Side-chain replacements in a minibinder against a Paenibacillus DUF3024 protein

The target was a DUF3024 domain-containing protein from an unclassified Paenibacillus: MAAIERDEFSRYRIGRLLDGYIQLKVPGSMRRDIRLAYCWEENGLTLSELRPALPESGWHSKDIVHFRLNNGKWAVCMKRKGAWSEVPMIPLHGDFEHQLEQVELDRHGLFWGE

The starting design was a 74-residue minibinder: QDLVILVFFNPRNRRLRRQIRRLRRKLERAGFEVRQGRDSLRIRAPEGSRREVNRLILRTLRFPIRVEIEPARR

Predicted complex (target, then binder):
């Protein structure tokens, strides 16, 4: 019970961090045209860009980055040839917020530099 | 109908200034009229291109920025 609650608390804390990041990244005036969302997966989470699926309702998603949790450390991954591959220029790090900062800085244009 | 998309940024942030130059080049290559002020970028675009412009803004600039969208006046 305590281990599950700690895992749920950590996921809740990371979710609040991502909500704040998304609020800053996507100004309110842009939100009907483009959004960011995240989804928890078995061993991490994926941040995606959403755009309207016009003329249909709903949203199309494009994956931006995957954060993989390996033995208490976060890897930052990008999609290469249809699969998530760790970015070698971003070392593993135990602090998720540090890794999110690396993605926002995007020194090599891998995530936001299309 | 045309829109004006205004991007406000901190001119003292040199990384953001570099990103604004990159964004301006992308927008001009895409055919949009762009005027740059000291702390702002003014983008004129058709309503149908609004989403494309906003995607370029999101993917080129890092926060903090402010974006306002208004109808163009003739």
């Amino acid at each position: 019970m305590a281990a599950i609650e700690r895992d749920e608390f950590s996921r809740y804390r990371i979710g609040r961090l991502l909500d704040g990041y998304i609020q800053l990244k996507v100004p309110g005036s842009m939100r009907r045209d483009i959004r960011l969302a995240y989804c928890w997966e078995e061993n991490g989470l994926t941040l995606s860009e959403l755009r309207p699926a016009l003329p249909e309702s709903g949203w199309h998603s494009k994956d931006i980055v995957h954060f993989r949790l390996n033995n208490g450390k976060w890897a930052v991954c990008m999609k290469r040839k249809g699969a998530w591959s760790e970015v070698p220029m971003i070392p593993l790090h135990g602090d998720f917020e540090h890794q999110l900062e690396q993605v926002e800085l995007d020194r090599h244009g891998l995530f936001w530099g299309e | 109908q045309d829109l004006v998309i205004l991007v406000f940024f901190n001119p003292r942030n040199r990384r953001l200034r570099r990103q604004i130059r990159r964004l301006r080049r992308k927008l001009e290559r895409a055919g949009f009229e762009v005027r740059q002020g000291r702390d702002s970028l003014r983008i004129r675009a058709p309503e149908g291109s609004r989403r494309e412009v906003n995607r370029l803004i999101l993917r080129t600039l890092r926060f903090p920025i402010r974006v306002e969208i208004e109808p163009a006046r003739r």

The binder's second helix lay across a hydrophobic patch formed by target V26, M30, I34 and W112, bordered by the acidic D33 and E49. The following loop reached target E104 and D106, and the fourth strand ran beside target P27 and S29. All structures and binding effects here came from computation, not experiment. Each mutant was built on and compared with the working design, the best found up to that point.

The first replacement was L to N at position 58, in the second helix. The leucine sat against target K25, V26, M30, I34 and W112. The mutant scored below the starting design and could not be placed reliably on the target, probably because a polar amide suits that greasy patch poorly.

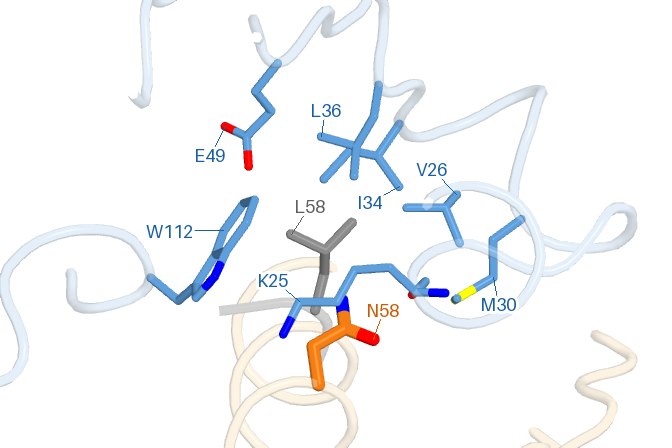
L to N at position 58, with the old side chain gray, the new one orange, and target residues including V26, M30, I34 and W112 blue. In every panel, a dashed line is a polar contact in that particular model; the discussion ignores those that don't recur across predictions.

Earlier in that helix, R to P at position 51 replaced an arginine resting on target D33 and P52. This was predicted to be advantageous and became the working design. Proline still touched D33, while binder N54 gained packing on D33 and binder I65 on target P27. The smaller, rigid residue may have let the helix settle more snugly.

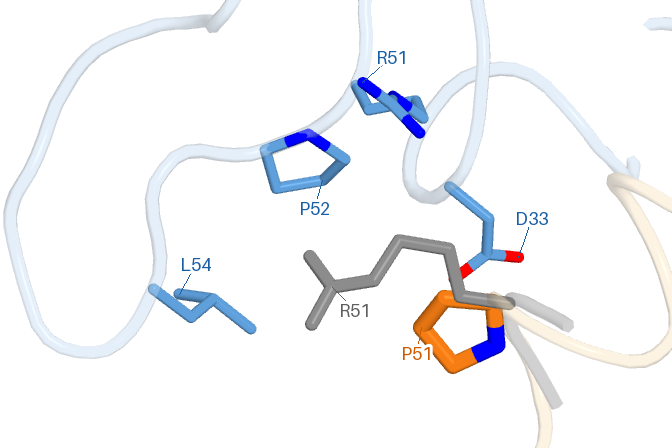
R to P at binder position 51, near target D33, R51 and P52.

R to K at position 59 changed a helix residue that formed salt bridges with target E49 and E114, close to target K62. The predicted loss was large, and no dependable binding pose emerged. Positive charge alone was apparently insufficient; arginine's reach and flat, hydrogen-bonding tip may have mattered.

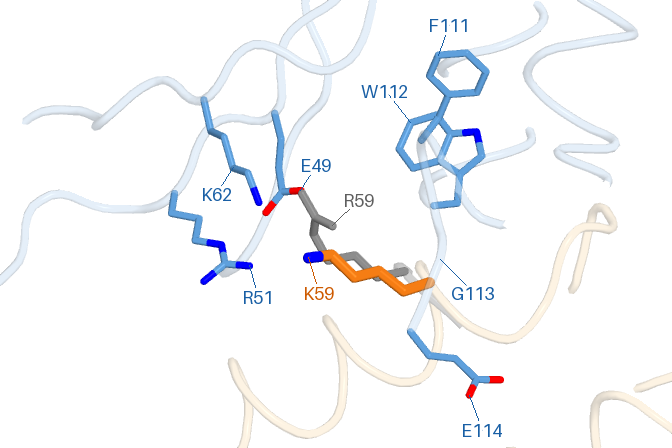
R to K at position 59, with target E49, K62, W112 and E114.

In the loop, L to W at position 61 enlarged a residue that only grazed target K25. It scored below the working design. Tryptophan made a backbone hydrogen bond to K25, but binder R50 lost its hydrogen bond to target S29 and binder N54 its packing on target D33, suggesting that the bulky ring shifted the helix.

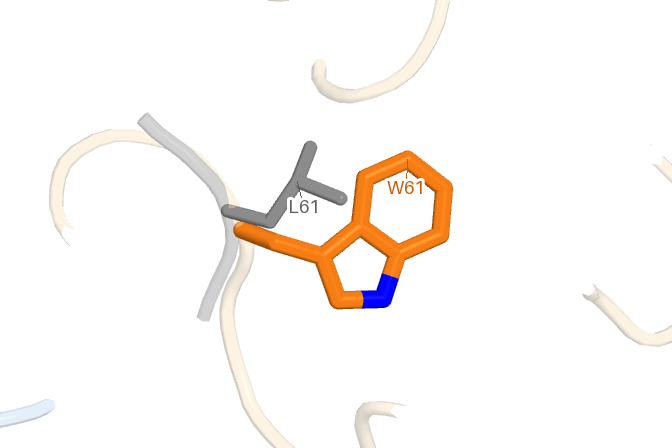
L to W at binder position 61.

The next mutant combined L to V at position 58, R to Y at position 59 and T to H at position 60. The leucine touched target K25, M30 and I34, the arginine paired with E49 and E114, and the threonine had no lasting contact. The result was a predicted gain, and all three were carried forward. Valine covered target K25, V26, M30 and I34, with a backbone hydrogen bond to K25. Tyrosine hydrogen-bonded to E49 and leaned on W112, while histidine brushed E114. Tyrosine plausibly suited this acidic and aromatic surface, though no replacement was tested alone.

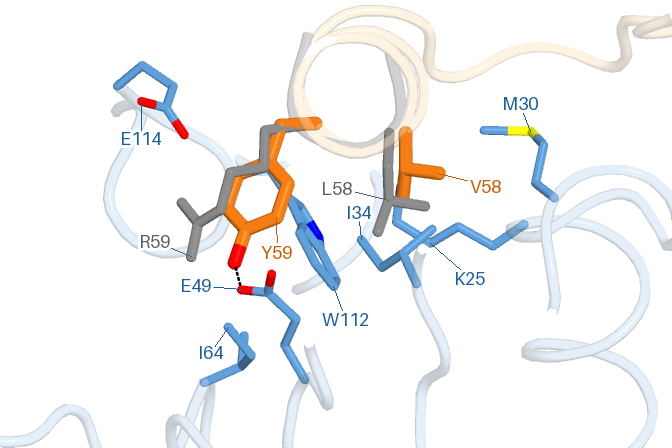
R to Y at position 59 and L to V at position 58, with target M30, I34, E49 and W112.

V to L at position 58 came with H to A at position 60 and E to L at position 68. The valine occupied the hydrophobic patch, while the histidine and glutamate skimmed target E114 and S29, respectively. Together they were predicted to be severely damaging, leaving the complex uncertain. Leucine had served at 58 before, so the contacts offered no clear culprit.

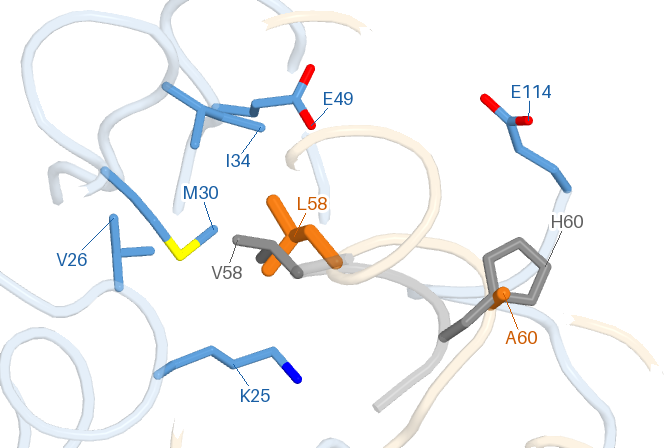
V to L at position 58 and H to A at position 60, with target V26, M30, I34 and E114.

Another mutant carried R to Y at position 15, R to M at position 55 and Y to A at position 59. Binder R15 grazed target L105, R55 lay along target I34, E49 and R51, and Y59 engaged E49 and W112. It scored far below the working design, with no reliable placement. Removing the polar groups facing E49 was a possible cause, although the effects could not be separated.

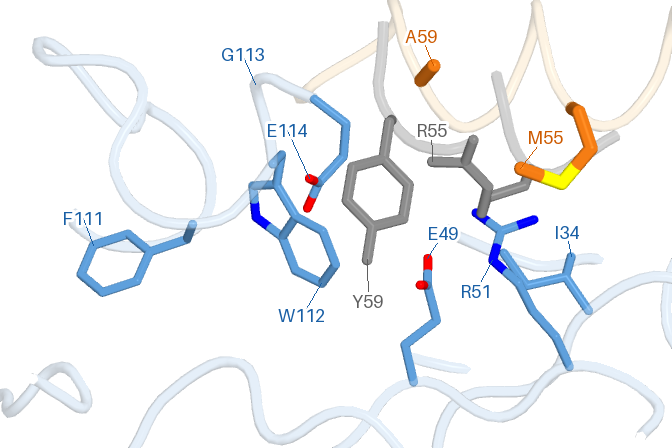
Y to A at position 59 and R to M at position 55, with target I34, E49, R51 and W112.

Y to M at position 59 altered only the tyrosine spanning target E49 and W112. A large predicted loss followed, and no convincing complex formed. Methionine, like lysine, lacks the flat, hydrogen-bonding end group shared by tyrosine and arginine, which may be what this position required.

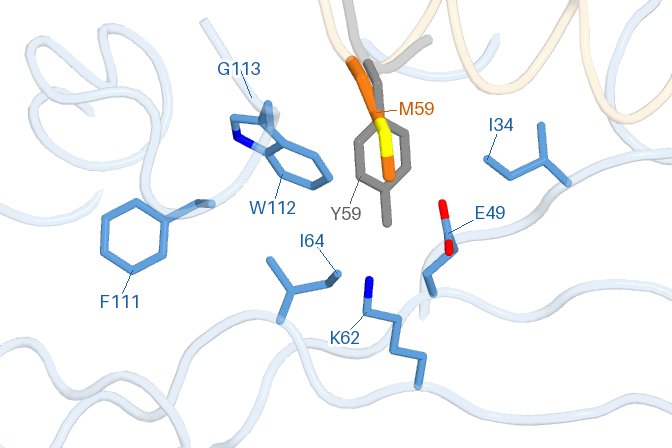
Y to M at position 59, with target E49, I64 and W112.

On the fourth strand, V to L at position 67 lengthened a residue that contacted target P27 and M30 and made a backbone hydrogen bond to S29. This was predicted to be damaging. Leucine kept only the M30 contact, so valine's compact, beta-branched shape probably held the strand better against the target loop.

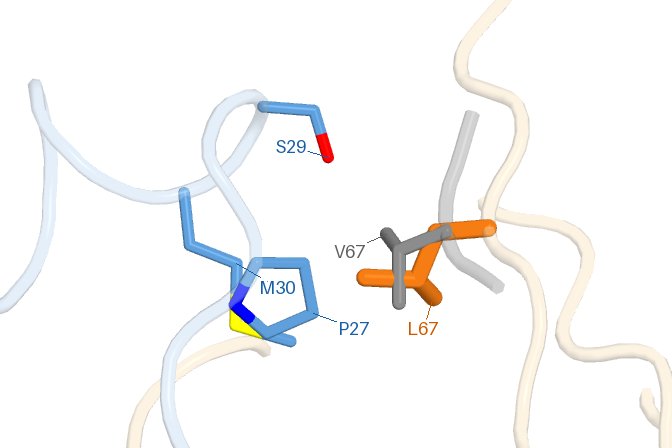
V to L at position 67, with target P27, S29 and M30.

L to I at position 56, R to Q at position 62 and E to R at position 68 were made together. The leucine and glutamate scarcely reached the target, whereas the arginine touched E104, hydrogen-bonded to the L105 backbone and formed a salt bridge with D106. The mutant scored below the working design. Glutamine held only target E104, and the other new residues stayed peripheral. Losing a positive charge beside that acidic stretch may have contributed.

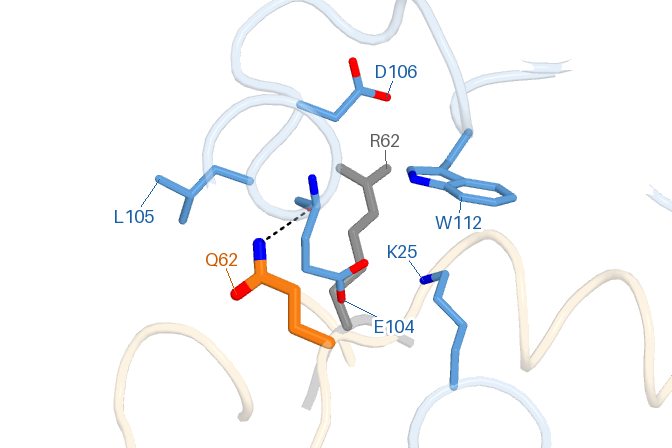
R to Q at position 62, with target E104, L105 and D106.

R to M at position 50 replaced a helix arginine that formed a salt bridge with target D33 and a hydrogen bond to the S29 backbone. The predicted loss was large. Methionine still rested on D33 but made neither polar interaction, which presumably outweighed any relief from repulsion by target R32.

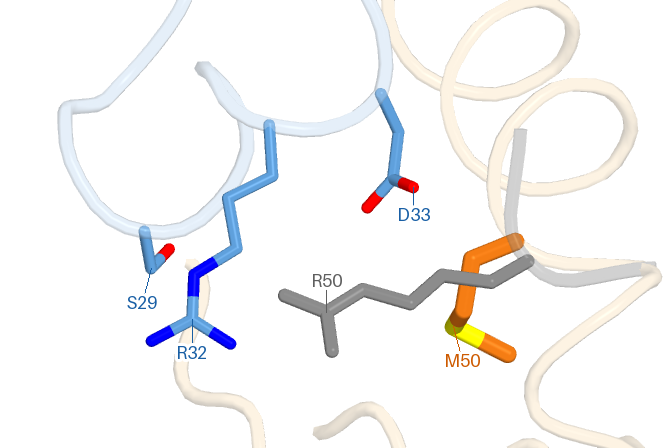
R to M at position 50, with target S29, R32 and D33.

R to Y at position 15 was then joined by R to P at position 55 and Y to I at position 59. The original residues respectively brushed target L105, lay on I34, E49 and R51, and engaged E49 and W112. This scored far below the working design and gave no trustworthy pose. A mid-helix proline could distort the backbone, and isoleucine's side chain cannot hydrogen-bond to E49, but neither effect was isolated.

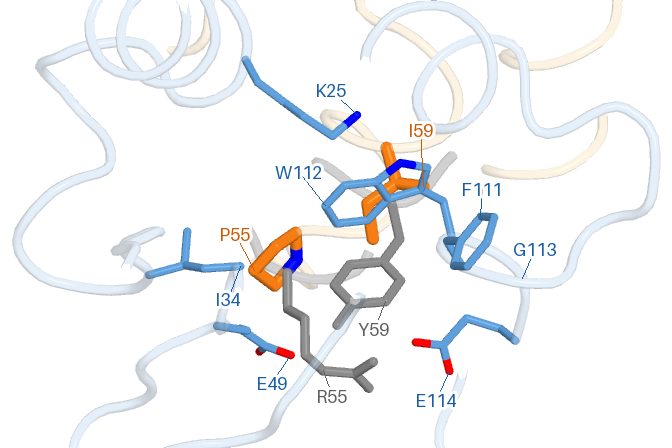
Y to I at position 59 and R to P at position 55, overlaid on the working design's pose, with target I34, E49 and W112.

I to L at position 57 moved the branch point of a helix side chain touching target M30. It was predicted to be highly damaging, and the binder's position became uncertain. Exact shape may matter here, though that contact hardly explained so large an effect.

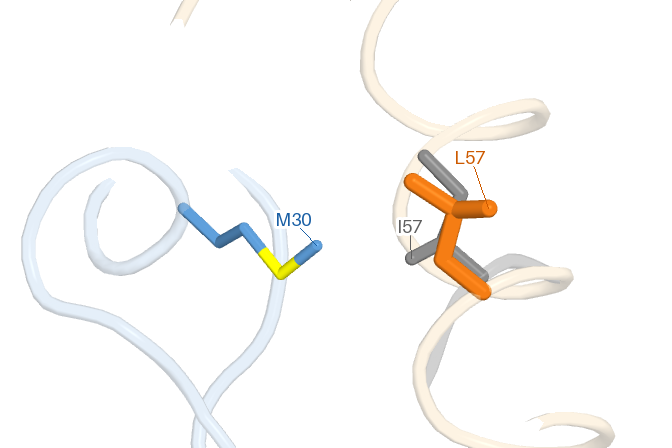
I to L at position 57, with target M30.

N to A at position 54 trimmed a helix residue that touched target M30 and hydrogen-bonded to D33. This mutant scored above the working design and took its place. Alanine gave up the hydrogen bond but nestled against target M30, D33 and now I34. A small, helix-favoring side chain seemed to suit this partly hydrophobic spot better than an amide.

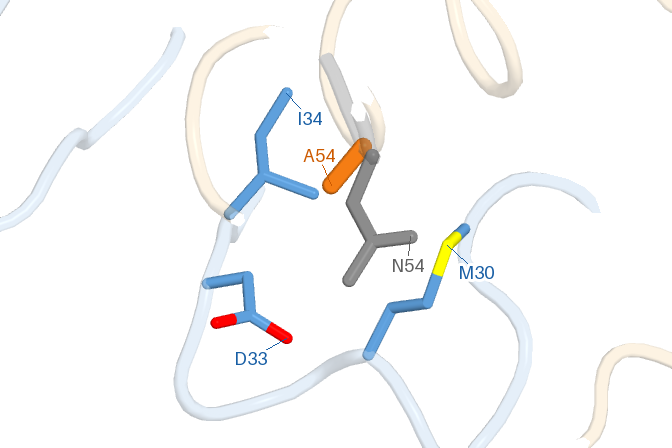
N to A at position 54, with target M30, D33 and I34.

In the first helix, R to K at position 24 changed a residue with no persistent target contact. It was predicted to be tolerated, with no real change, and was not kept. Lysine preserved the charge and likewise stayed off the interface.

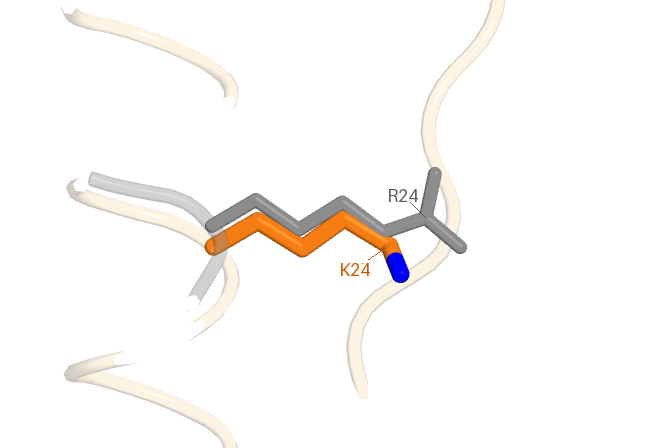
R to K at binder position 24.

L to E at position 56 put a charge on a second-helix residue that had no regular partner on the target. The outcome was a large predicted loss, with no settled pose. Direct contacts did not explain it, though glutamate might disturb the binder's own packing or be repelled by target E49.

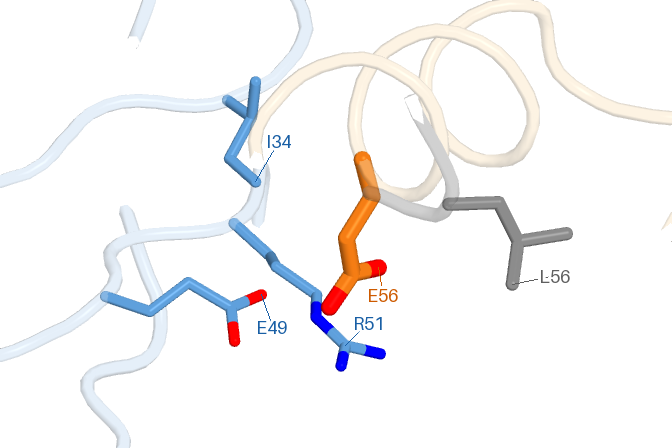
L to E at position 56, overlaid on the working design's pose, with target I34, E49 and R51.

R to H at position 62 replaced the loop arginine, which by then hydrogen-bonded to the backbones of target E104 and L105 and formed a salt bridge with E104. The mutant scored about level with the working design, which stayed unchanged. Histidine touched and hydrogen-bonded to E104, suggesting that a salt bridge was dispensable here.

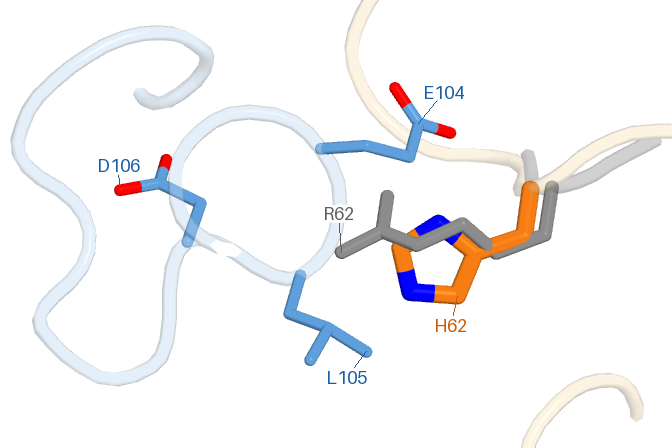
R to H at position 62, with target E104, L105 and D106.

The best design overall carried P51, A54, V58, Y59 and H60, scored far above the start, and had a confidently modelled interface: QDLVILVFFNPRNRRLRRQIRRLRRKLERAGFEVRQGRDSLRIRAPEGSRPEVARLIVYHLRFPIRVEIEPARR

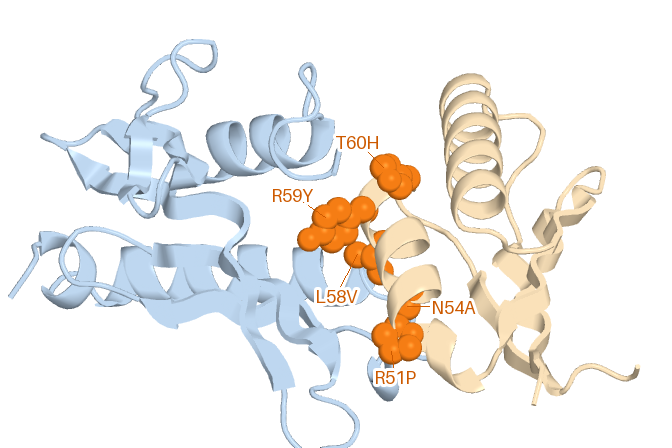
The final complex, with the target pale blue, the binder pale orange, and side chains that differ from the start as orange spheres.

Against this target, the predictions favored a helix presenting compact nonpolar side chains, A54, I57 and V58, to the patch around target M30 and I34, with P51 beside target P52. On either side, they favored R50 paired with target D33 and a flat, hydrogen-bonding side chain at 59, such as tyrosine, against target E49 and W112. Binder R55 also lay along target I34 and E49, though it was never changed alone. Beyond the helix, position 62 accepted arginine or histidine against target E104, and V67 held the strand beside target P27, S29 and M30.

The predictions argued against asparagine at 58, glutamate at 56, tryptophan at 61 and methionine at 50 or 59. Even conservative replacements, lysine for arginine at 59 and leucine at 57 or 67, brought predicted losses, so side-chain shape appeared to count alongside charge and hydrophobicity.